Side-chain swaps in a minibinder against a nuclear transport factor 2 family protein

The starting design was an 81-residue helical minibinder, modeled with its second and third helices lying against a nuclear transport factor 2 family protein from Streptosporangiaceae.

Target sequence: MKAATYPVPAPAGVRSALALMLDEAATAYNDGDYEAFVAAYLPSPETTLIAYEPGEGPVADRGRLVLRGSDAIRAHYAEAPMFDADFKRPTLSYDLLHADLVSPEMAHVVAFAQLSGGDDRVPKQAISSLILRREKTRWRITHDHTH

Starting design: SSSSSSLSDALERIKQYFEENKANLSSEEIKELYRELIRLADESEDESEIDEEDEDEILEINDLFMEFLAEREAEEEEASQ

Structure prediction before any mutation:
């Protein structure tokens, strides 16, 4: 008799919860709702994000940075023009490409992001590689590498 | 005890609604129930600590909604083929 071996494919209920978490984040972005969007990130000094440097110019001209800590991540998004009322906001949607449980409470997700209707200040598409932790009723991002 | 009647009553109502209607709920309607559950939990936590019984009930309802959502999404995908 063997103990469970990780990683395993996410069970259907877990996969649905992860897809819904991404849909909620996309809805928050599409509504310009800063607080709802950053709520996707686990409030922890260990939460990390690889993001574009802040700026208003074309995204192709910006470098990348590594943010460590949910406070830094929240500050980064608060400084970004993407939640300004006059931002020409694309519509974000996700396709969930991959979902594993790497432990009973931790998931690895790969998602394809489409951004339609924007301009060159945002990418038209991206791949998000995420680590999430289950916190009671929510899956929250502990590591976000979006490229 | 007396502080739990508002949240406990709301949880009972959302669970009862789900159980009574689940045969006819679409995946989108289940997602809306999930969103309502989360709003209830967040609002209660902001006002005061949620007691252990209500936390356990929230987790039970959450798991129920997510498992049924997965089943309903599969059924809807099959029907659309």
């Amino acid at each position: 008799m063997k103990a469970a071996t990780y990683p395993v494919p996410a069970p259907a209920g877990v996969r649905s919860a992860l897809a819904l978490m991404l849909d909620e984040a996309a809805t928050a972005y599409n509504d310009g709702d800063y607080e709802a969007f950053v709520a996707a990130y686990l409030p922890s000094p260990e939460t990390t994000l690889i993001a574009y440097e802040p700026g208003e110019g074309p995204v192709a001209d910006r470098g990348r940075l590594v943010l460590r800590g949910s406070d830094a991540i929240r500050a980064h998004y608060a400084e970004a023009p993407m939640f300004d009322a006059d931002f020409k906001r694309p519509t974000l949607s996700y396709d969930l490409l991959h979902a594993d449980l790497v432990s009973p409470e931790m998931a690895h997700v790969v998602a394809f992001a489409q951004l339609s209707g924007g301009d060159d200040r945002v990418p038209k598409q991206a791949i998000s590689s995420l680590i999430l932790r289950r916190e009671k009723t929510r899956w929250r991002i502990t590591h976000d590498h979006t490229h | 005890s007396s502080s739990s009647s508002s949240l406990s009553d709301a949880l009972e109502r959302i669970k009862q609604y789900f159980e009574e209607n689940k045969a006819n709920l679409s995946s989108e309607e289940i997602k809306e129930l999930y969103r309502e559950l989360i709003r209830l939990a967040d609002e209660s936590e902001d006002e005061s600590e949620i007691d252990e019984e209500d936390e356990d009930e929230i987790l039970e309802i959450n798991d129920l909604f997510m498992e049924f959502l997965a089943e309903r999404e599969a059924e809807e995908e099959e029907a659309s083929q």

The binder covered two parts of the target. Along a target helix, binder residues K31, Y34, R35, M66, L69, A70 and E73 met a stretch running from A12 to E24. Binder residues Y34, I38, L59 and N62 gathered around the target loop holding K136 and T137, while D42, E55 and D63 formed salt bridges with target R138, K136 and R134, respectively. All structures and effects on binding were computed, and none was tested experimentally.

Each variant was compared with its parent, the best design at that point.

1. The swap E73V, in helix 3, replaced a glutamate that hydrogen-bonded to target S16. The complex was predicted to form less readily, and the parent was kept. The variant could not be placed reliably on the target. Valine cannot make that side-chain hydrogen bond and is less suited to a helix, and either property may have contributed.

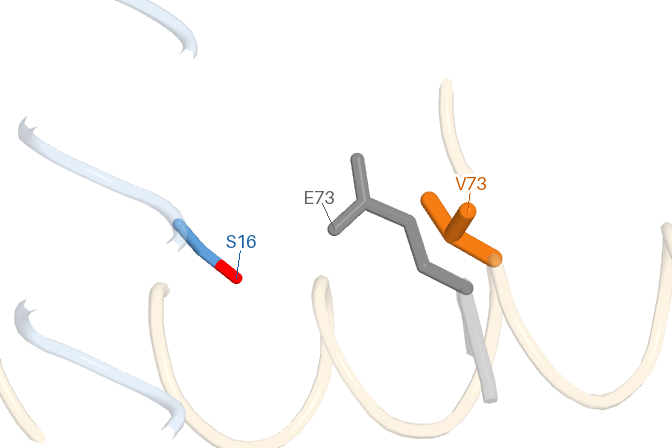
E73V beside target S16, with the old side chain in gray, the new one in orange and the target in blue. Each close-up shows one of several predicted models, with close polar atoms joined by dashes; the text goes by what most predictions agree on, which may be fewer bonds.

2. A70L enlarged a helix 3 alanine that rested against target A12. Relative to the parent, the variant was predicted to be a poorer binder. No dependable binding arrangement emerged, possibly because the helices approached too closely here to admit a leucine.

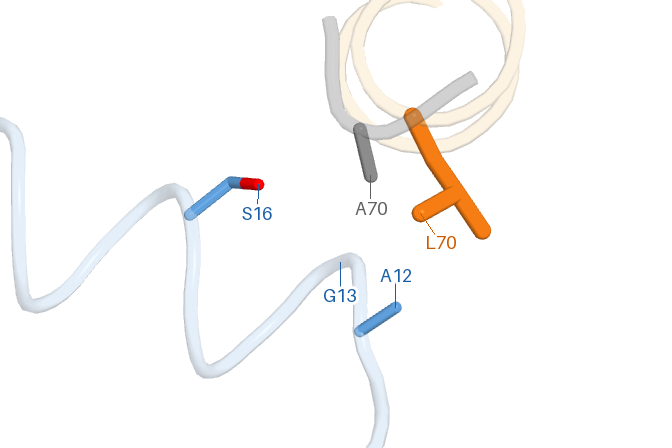
A70L with target A12, G13 and S16.

3. L59F put an aromatic ring in place of the helix 3 leucine lying against target K136 and T137. Following this swap, the target was expected to be bound about as well as by the parent, which was retained. F59 contacted target R134 and K136, while binder I58 gained contact with T137. The packing appeared to have been redistributed without net benefit.

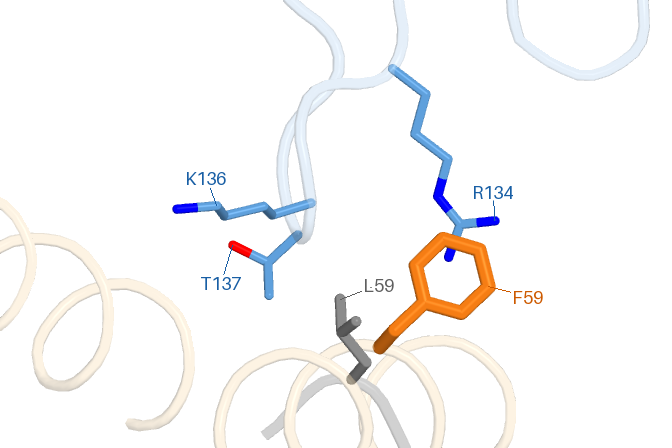
L59F with target R134, K136 and T137.

4. L69E/A70R introduced charges at adjacent helix 3 positions that had touched target S16 and A12, respectively. With both swaps, the complex was expected to form less readily, and neither was kept. The variant's position on the target was uncertain. Partly burying a charge or crowding the site with arginine could have been responsible, but the two effects were not separated.

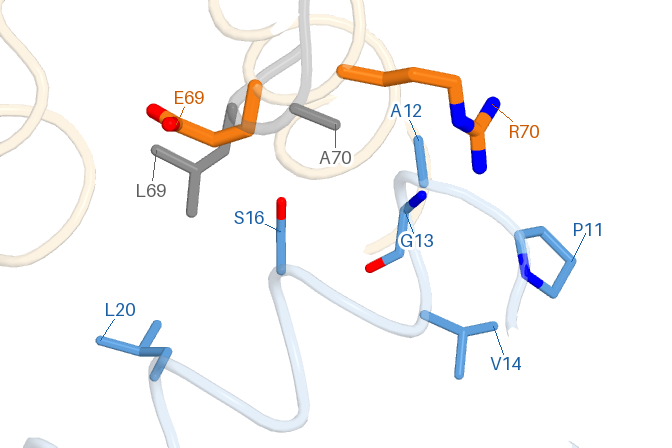
L69E/A70R laid onto the parent's pose, with target residues including A12, G13, S16 and L20.

5. L59D/M66E made two hydrophobic helix 3 residues acidic: L59 had contacted target K136 and T137, and M66 target A17. The pair gave a poorer predicted binder than the parent and was dropped. No well-defined complex was obtained. Stripping water from carboxylates at these packing sites was probably costly, even with basic target residues nearby, although neither swap could be blamed alone.

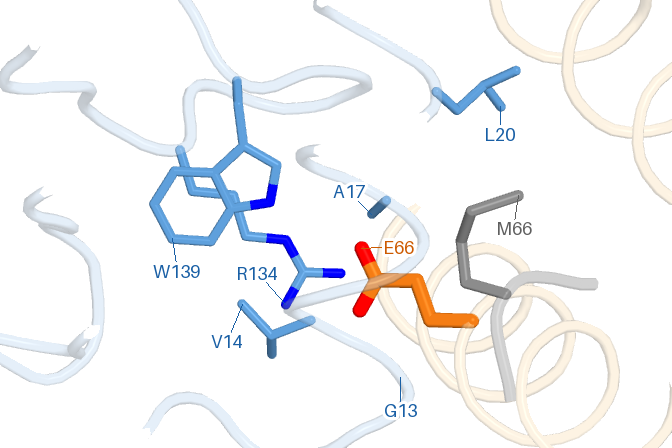
M66E with target residues including G13, A17, L20 and R134.

6. R35Y/L59Y placed a tyrosine on each of helices 2 and 3. R35 had lain against target E24 and formed a salt bridge with it, while L59 had touched target K136 and T137. The target was predicted to be bound about as well as before, so the parent stood. Y35 kept contact with E24 without the salt bridge, and Y59 met target R134 and K136, hydrogen-bonding to the K136 backbone. Binder N62 gained a hydrogen bond to the T137 backbone, and binder L69 reached target L20. These gains may have offset the lost charge pair.

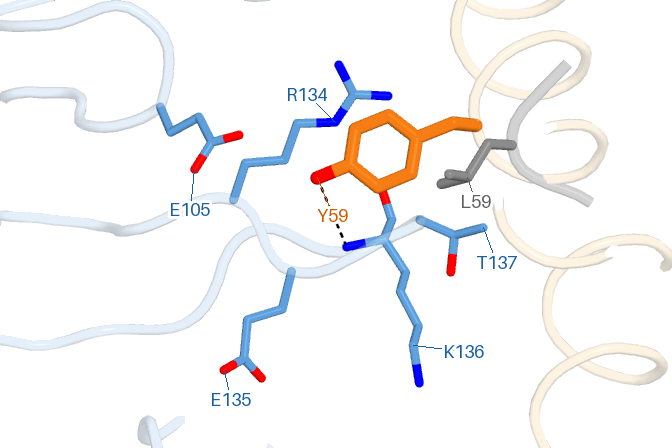
L59Y with target residues including R134, K136 and T137.

7. L69Y exchanged the helix 3 leucine adjoining target S16 for tyrosine. The modeled complex formed less readily, and the swap was discarded. The binder had no trustworthy placement, so new contacts could not be assigned. The long, rigid ring may have fitted the target helix less well than leucine.

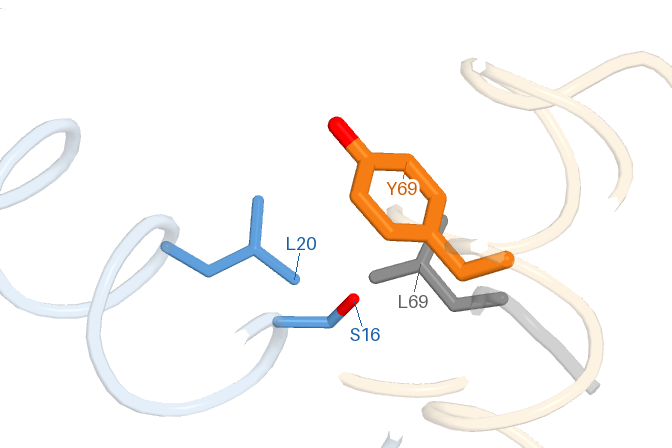
L69Y with target S16 and L20.

8. I58K changed a helix 3 isoleucine that only grazed target T137. Compared with the parent, which was kept, the variant was a poorer predicted binder. Its docking was unresolved, and the loss of so marginal a contact did not explain the result. Lysine may have been repelled by the basic residues around the target loop, or may have disturbed the binder's own packing.

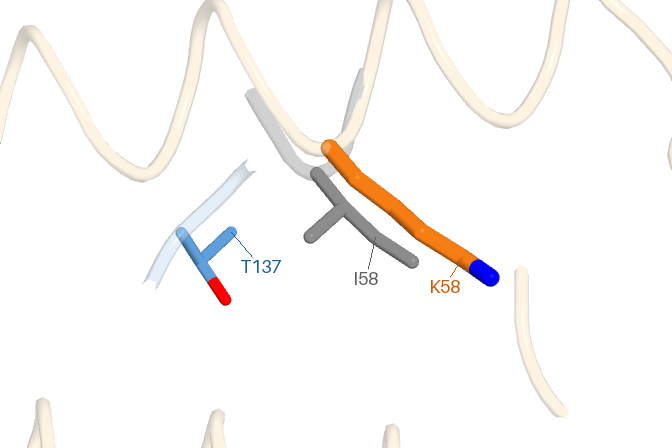
I58K laid onto the parent's pose, near target T137.

9. I38F enlarged the helix 2 residue that sat against target T137. After this swap, the target was expected to be bound worse than by the parent, and isoleucine was retained. Modeling gave no reliable complex. A plausible reason was insufficient room for a phenyl ring beside the target loop.

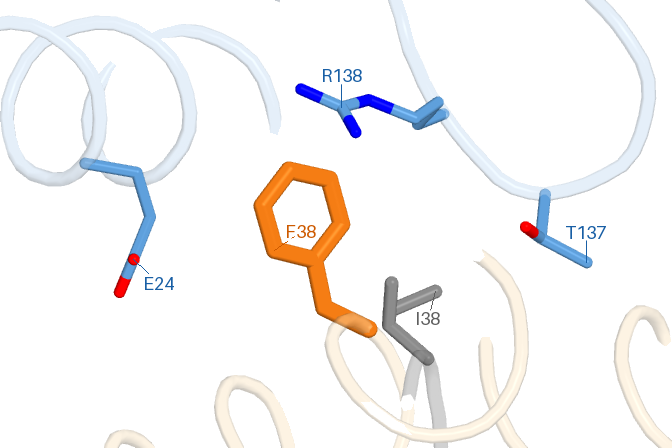
I38F with target E24, T137 and R138.

10. M66F replaced the flexible helix 3 methionine that contacted target A17. The complex was predicted to form far more readily, and this variant became the parent. F66 spread across target G13, S16, A17 and L20, although binder R35 lost its packing against target E24. The small glycine, serine and alanine residues probably left a shallow hollow on the target helix, bordered by L20, that a flat ring covered better than methionine.

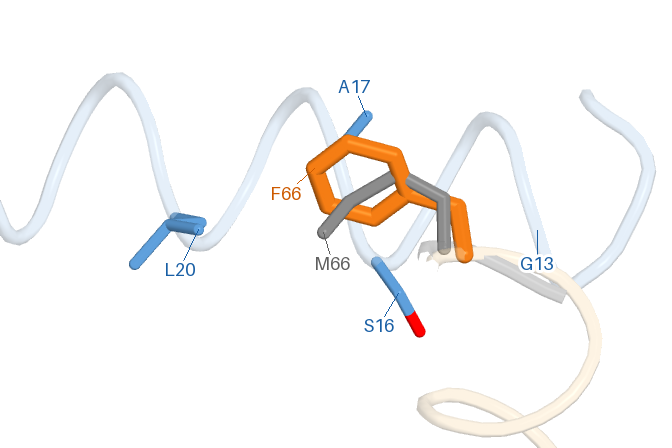
M66F with target G13, S16, A17 and L20.

11. N62L substituted a similarly sized nonpolar residue for the helix 3 asparagine touching target T137. Relative to the M66F parent, it made a far poorer predicted binder and was not adopted. No credible binding geometry was found. The amide may have suited the polar groups of the target loop in a way that leucine could not.

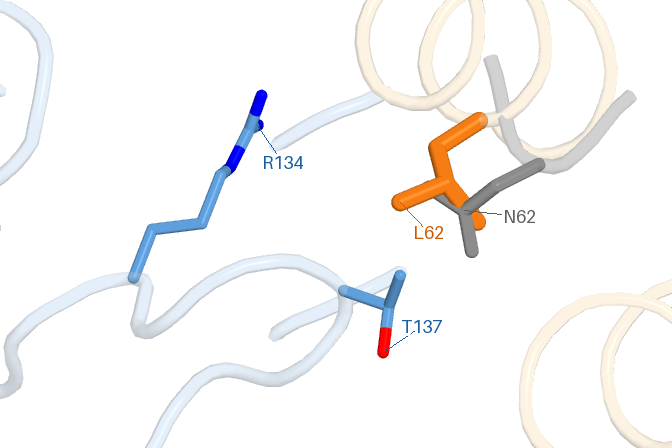
N62L with target R134 and T137.

12. E55D/F66W, both in helix 3, shortened the acid paired with target K136 and enlarged the ring covering target G13, S16, A17 and L20. The target was predicted to be bound far worse than by the parent, and the variant was set aside. Its contacts could not be established. Tryptophan may have been too large for the shallow hollow, although this variant did not separate that effect from the shorter acid.

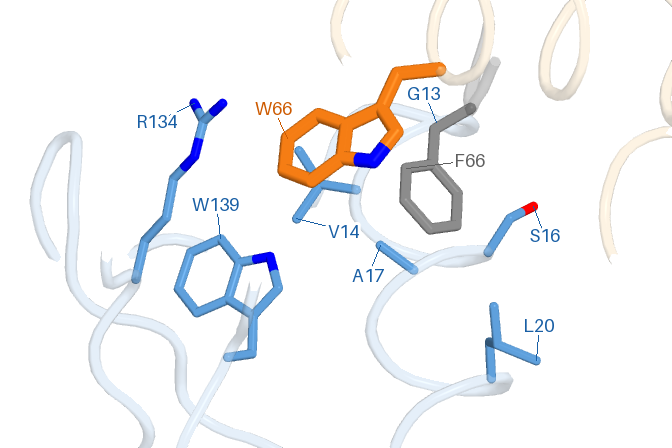
F66W with target residues including G13, S16, A17 and L20.

13. K31L replaced a helix 2 lysine that leaned on target L20 in the parent. The complex was expected to form far less readily, so lysine stayed. The variant lacked a settled position on the target. Lysine had paired with target D23 in the starting design, so its charge or reach may have mattered, but the parent's L20 contact alone did not explain so large a loss.

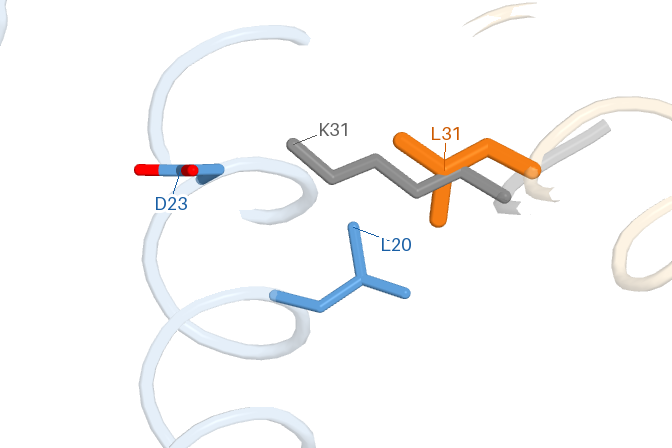
K31L laid onto the parent's pose, with target L20 and D23.

14. I38A/E55D trimmed the helix 2 isoleucine, which now contacted target T137 and R138, and shortened the helix 3 acid paired with target K136. The variant was predicted to be a better binder than the parent and replaced it, carrying M66F forward. A38 only brushed T137 and R138, D55 kept the salt bridge, and binder L37 came into contact with T137. A smaller residue at 38 may have let the loop settle against helix 2, although the gain belonged to the pair. The tolerance of D55 here also pointed to tryptophan as the likelier problem in variant 12.

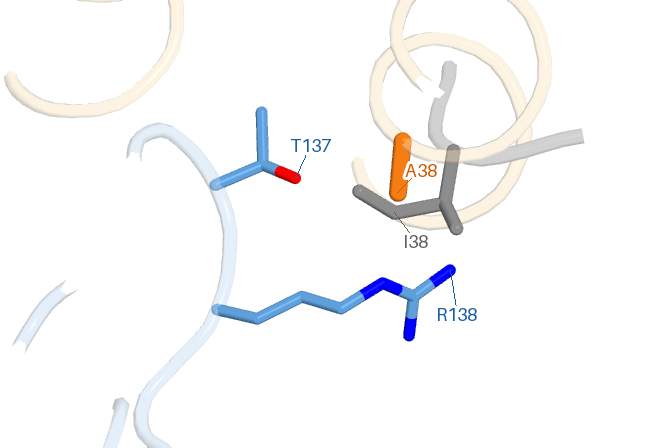
I38A with target T137 and R138.

15. L69Q put a polar amide in place of the helix 3 leucine resting on target S16. Following this swap, the target was expected to be bound worse than by the new parent, which was retained. Q69 hydrogen-bonded to S16, but binder E73 lost its own bond to that serine. The swap thus seemed to trade one hydrogen bond for another while giving up leucine's packing.

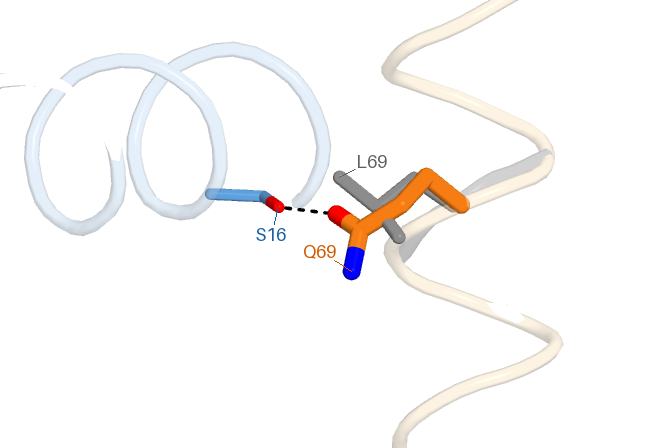
L69Q with target S16.

16. A38S/E47K altered two helix 2 residues: A38 lightly touched target T137 and R138, and E47 had no persistent target contact. The complex was predicted to form about as readily, and neither swap was carried forward. S38 hydrogen-bonded to T137, while a salt bridge between binder E45 and target K136 was lost. These changes may have balanced, and serine was apparently small enough for the site.

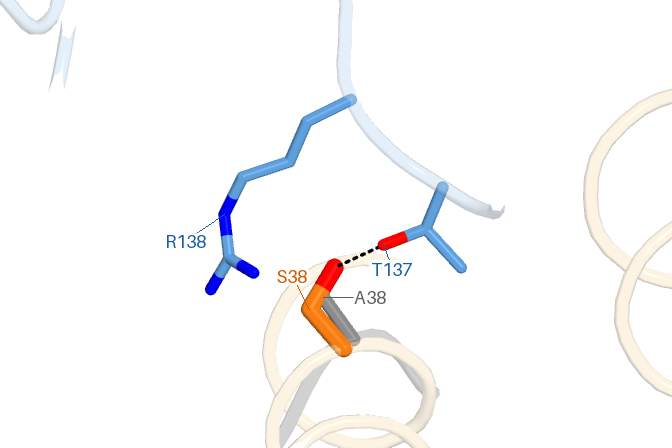
A38S with target T137 and R138.

17. F66V replaced the helix 3 ring lying over target G13, S16, A17 and L20 with a short, branched side chain. Relative to the parent, it made a far poorer predicted binder, and phenylalanine was kept. The model did not yield a dependable interface. Valine was probably too short to cover the hollow, suggesting that hydrophobicity without the matching shape was insufficient.

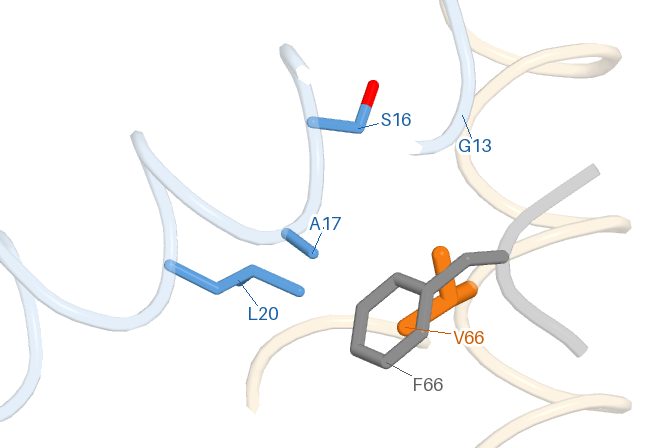
F66V with target G13, S16, A17 and L20.

18. S3V/E32D changed residues in helices 1 and 2, neither of which consistently touched the target. The target was expected to be bound about as well as by the parent, which remained in place. The new residues also made no lasting target contact, which probably accounted for the neutral result.

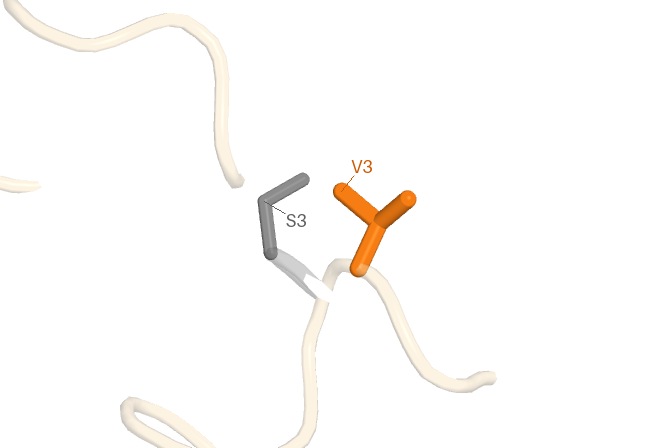
S3V, with no target residue close enough to be drawn.

The best design overall was variant 14, which carried I38A/E55D/M66F and was predicted to bind far better than the starting design.

Final design: SSSSSSLSDALERIKQYFEENKANLSSEEIKELYRELARLADESEDESEIDEEDDDEILEINDLFFEFLAEREAEEEEASQ

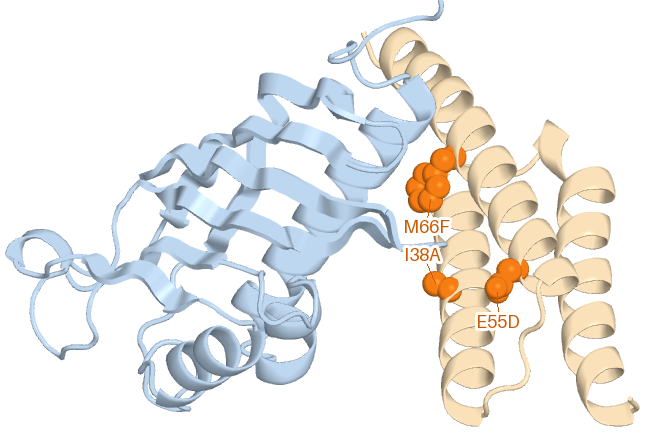
The final complex, with the target in pale blue, the binder in pale orange and the side chains changed by I38A/E55D/M66F as orange spheres.

Against the target helix, the predictions most clearly favored phenylalanine at binder position 66, covering target G13, S16, A17 and L20. Methionine and valine fared far worse, as did the variant containing tryptophan. Nearby, they favored a small alanine at 70 against target A12, leucine at 69 and a hydrogen-bonding glutamate at 73 against target S16, and lysine at 31 beside target L20.

Around target T137, the predictions favored a polar asparagine at binder position 62 and a small residue at 38, although alanine and serine there were assessed only alongside other swaps. Binder Y34 and L37 added packing, with Y34 also hydrogen-bonding to the loop backbone, and position 59 accepted leucine or an aromatic ring. The final model complemented the target's charges, pairing binder D42 with R138, E45 and D55 with K136, D63 with R134, and R35 with E24.

The predictions argued against added bulk at binder positions 38, 69 and 70, and against nonpolar replacements at 31, 62 and 73. Variants bringing charge to 58, to 59 and 66, or to 69 and 70 also lost ground. New hydrogen bonds brought no predicted gain where existing interactions were lost. Overall, the models favored closely fitted side chains at the center of the interface, with the surrounding polar contacts preserved.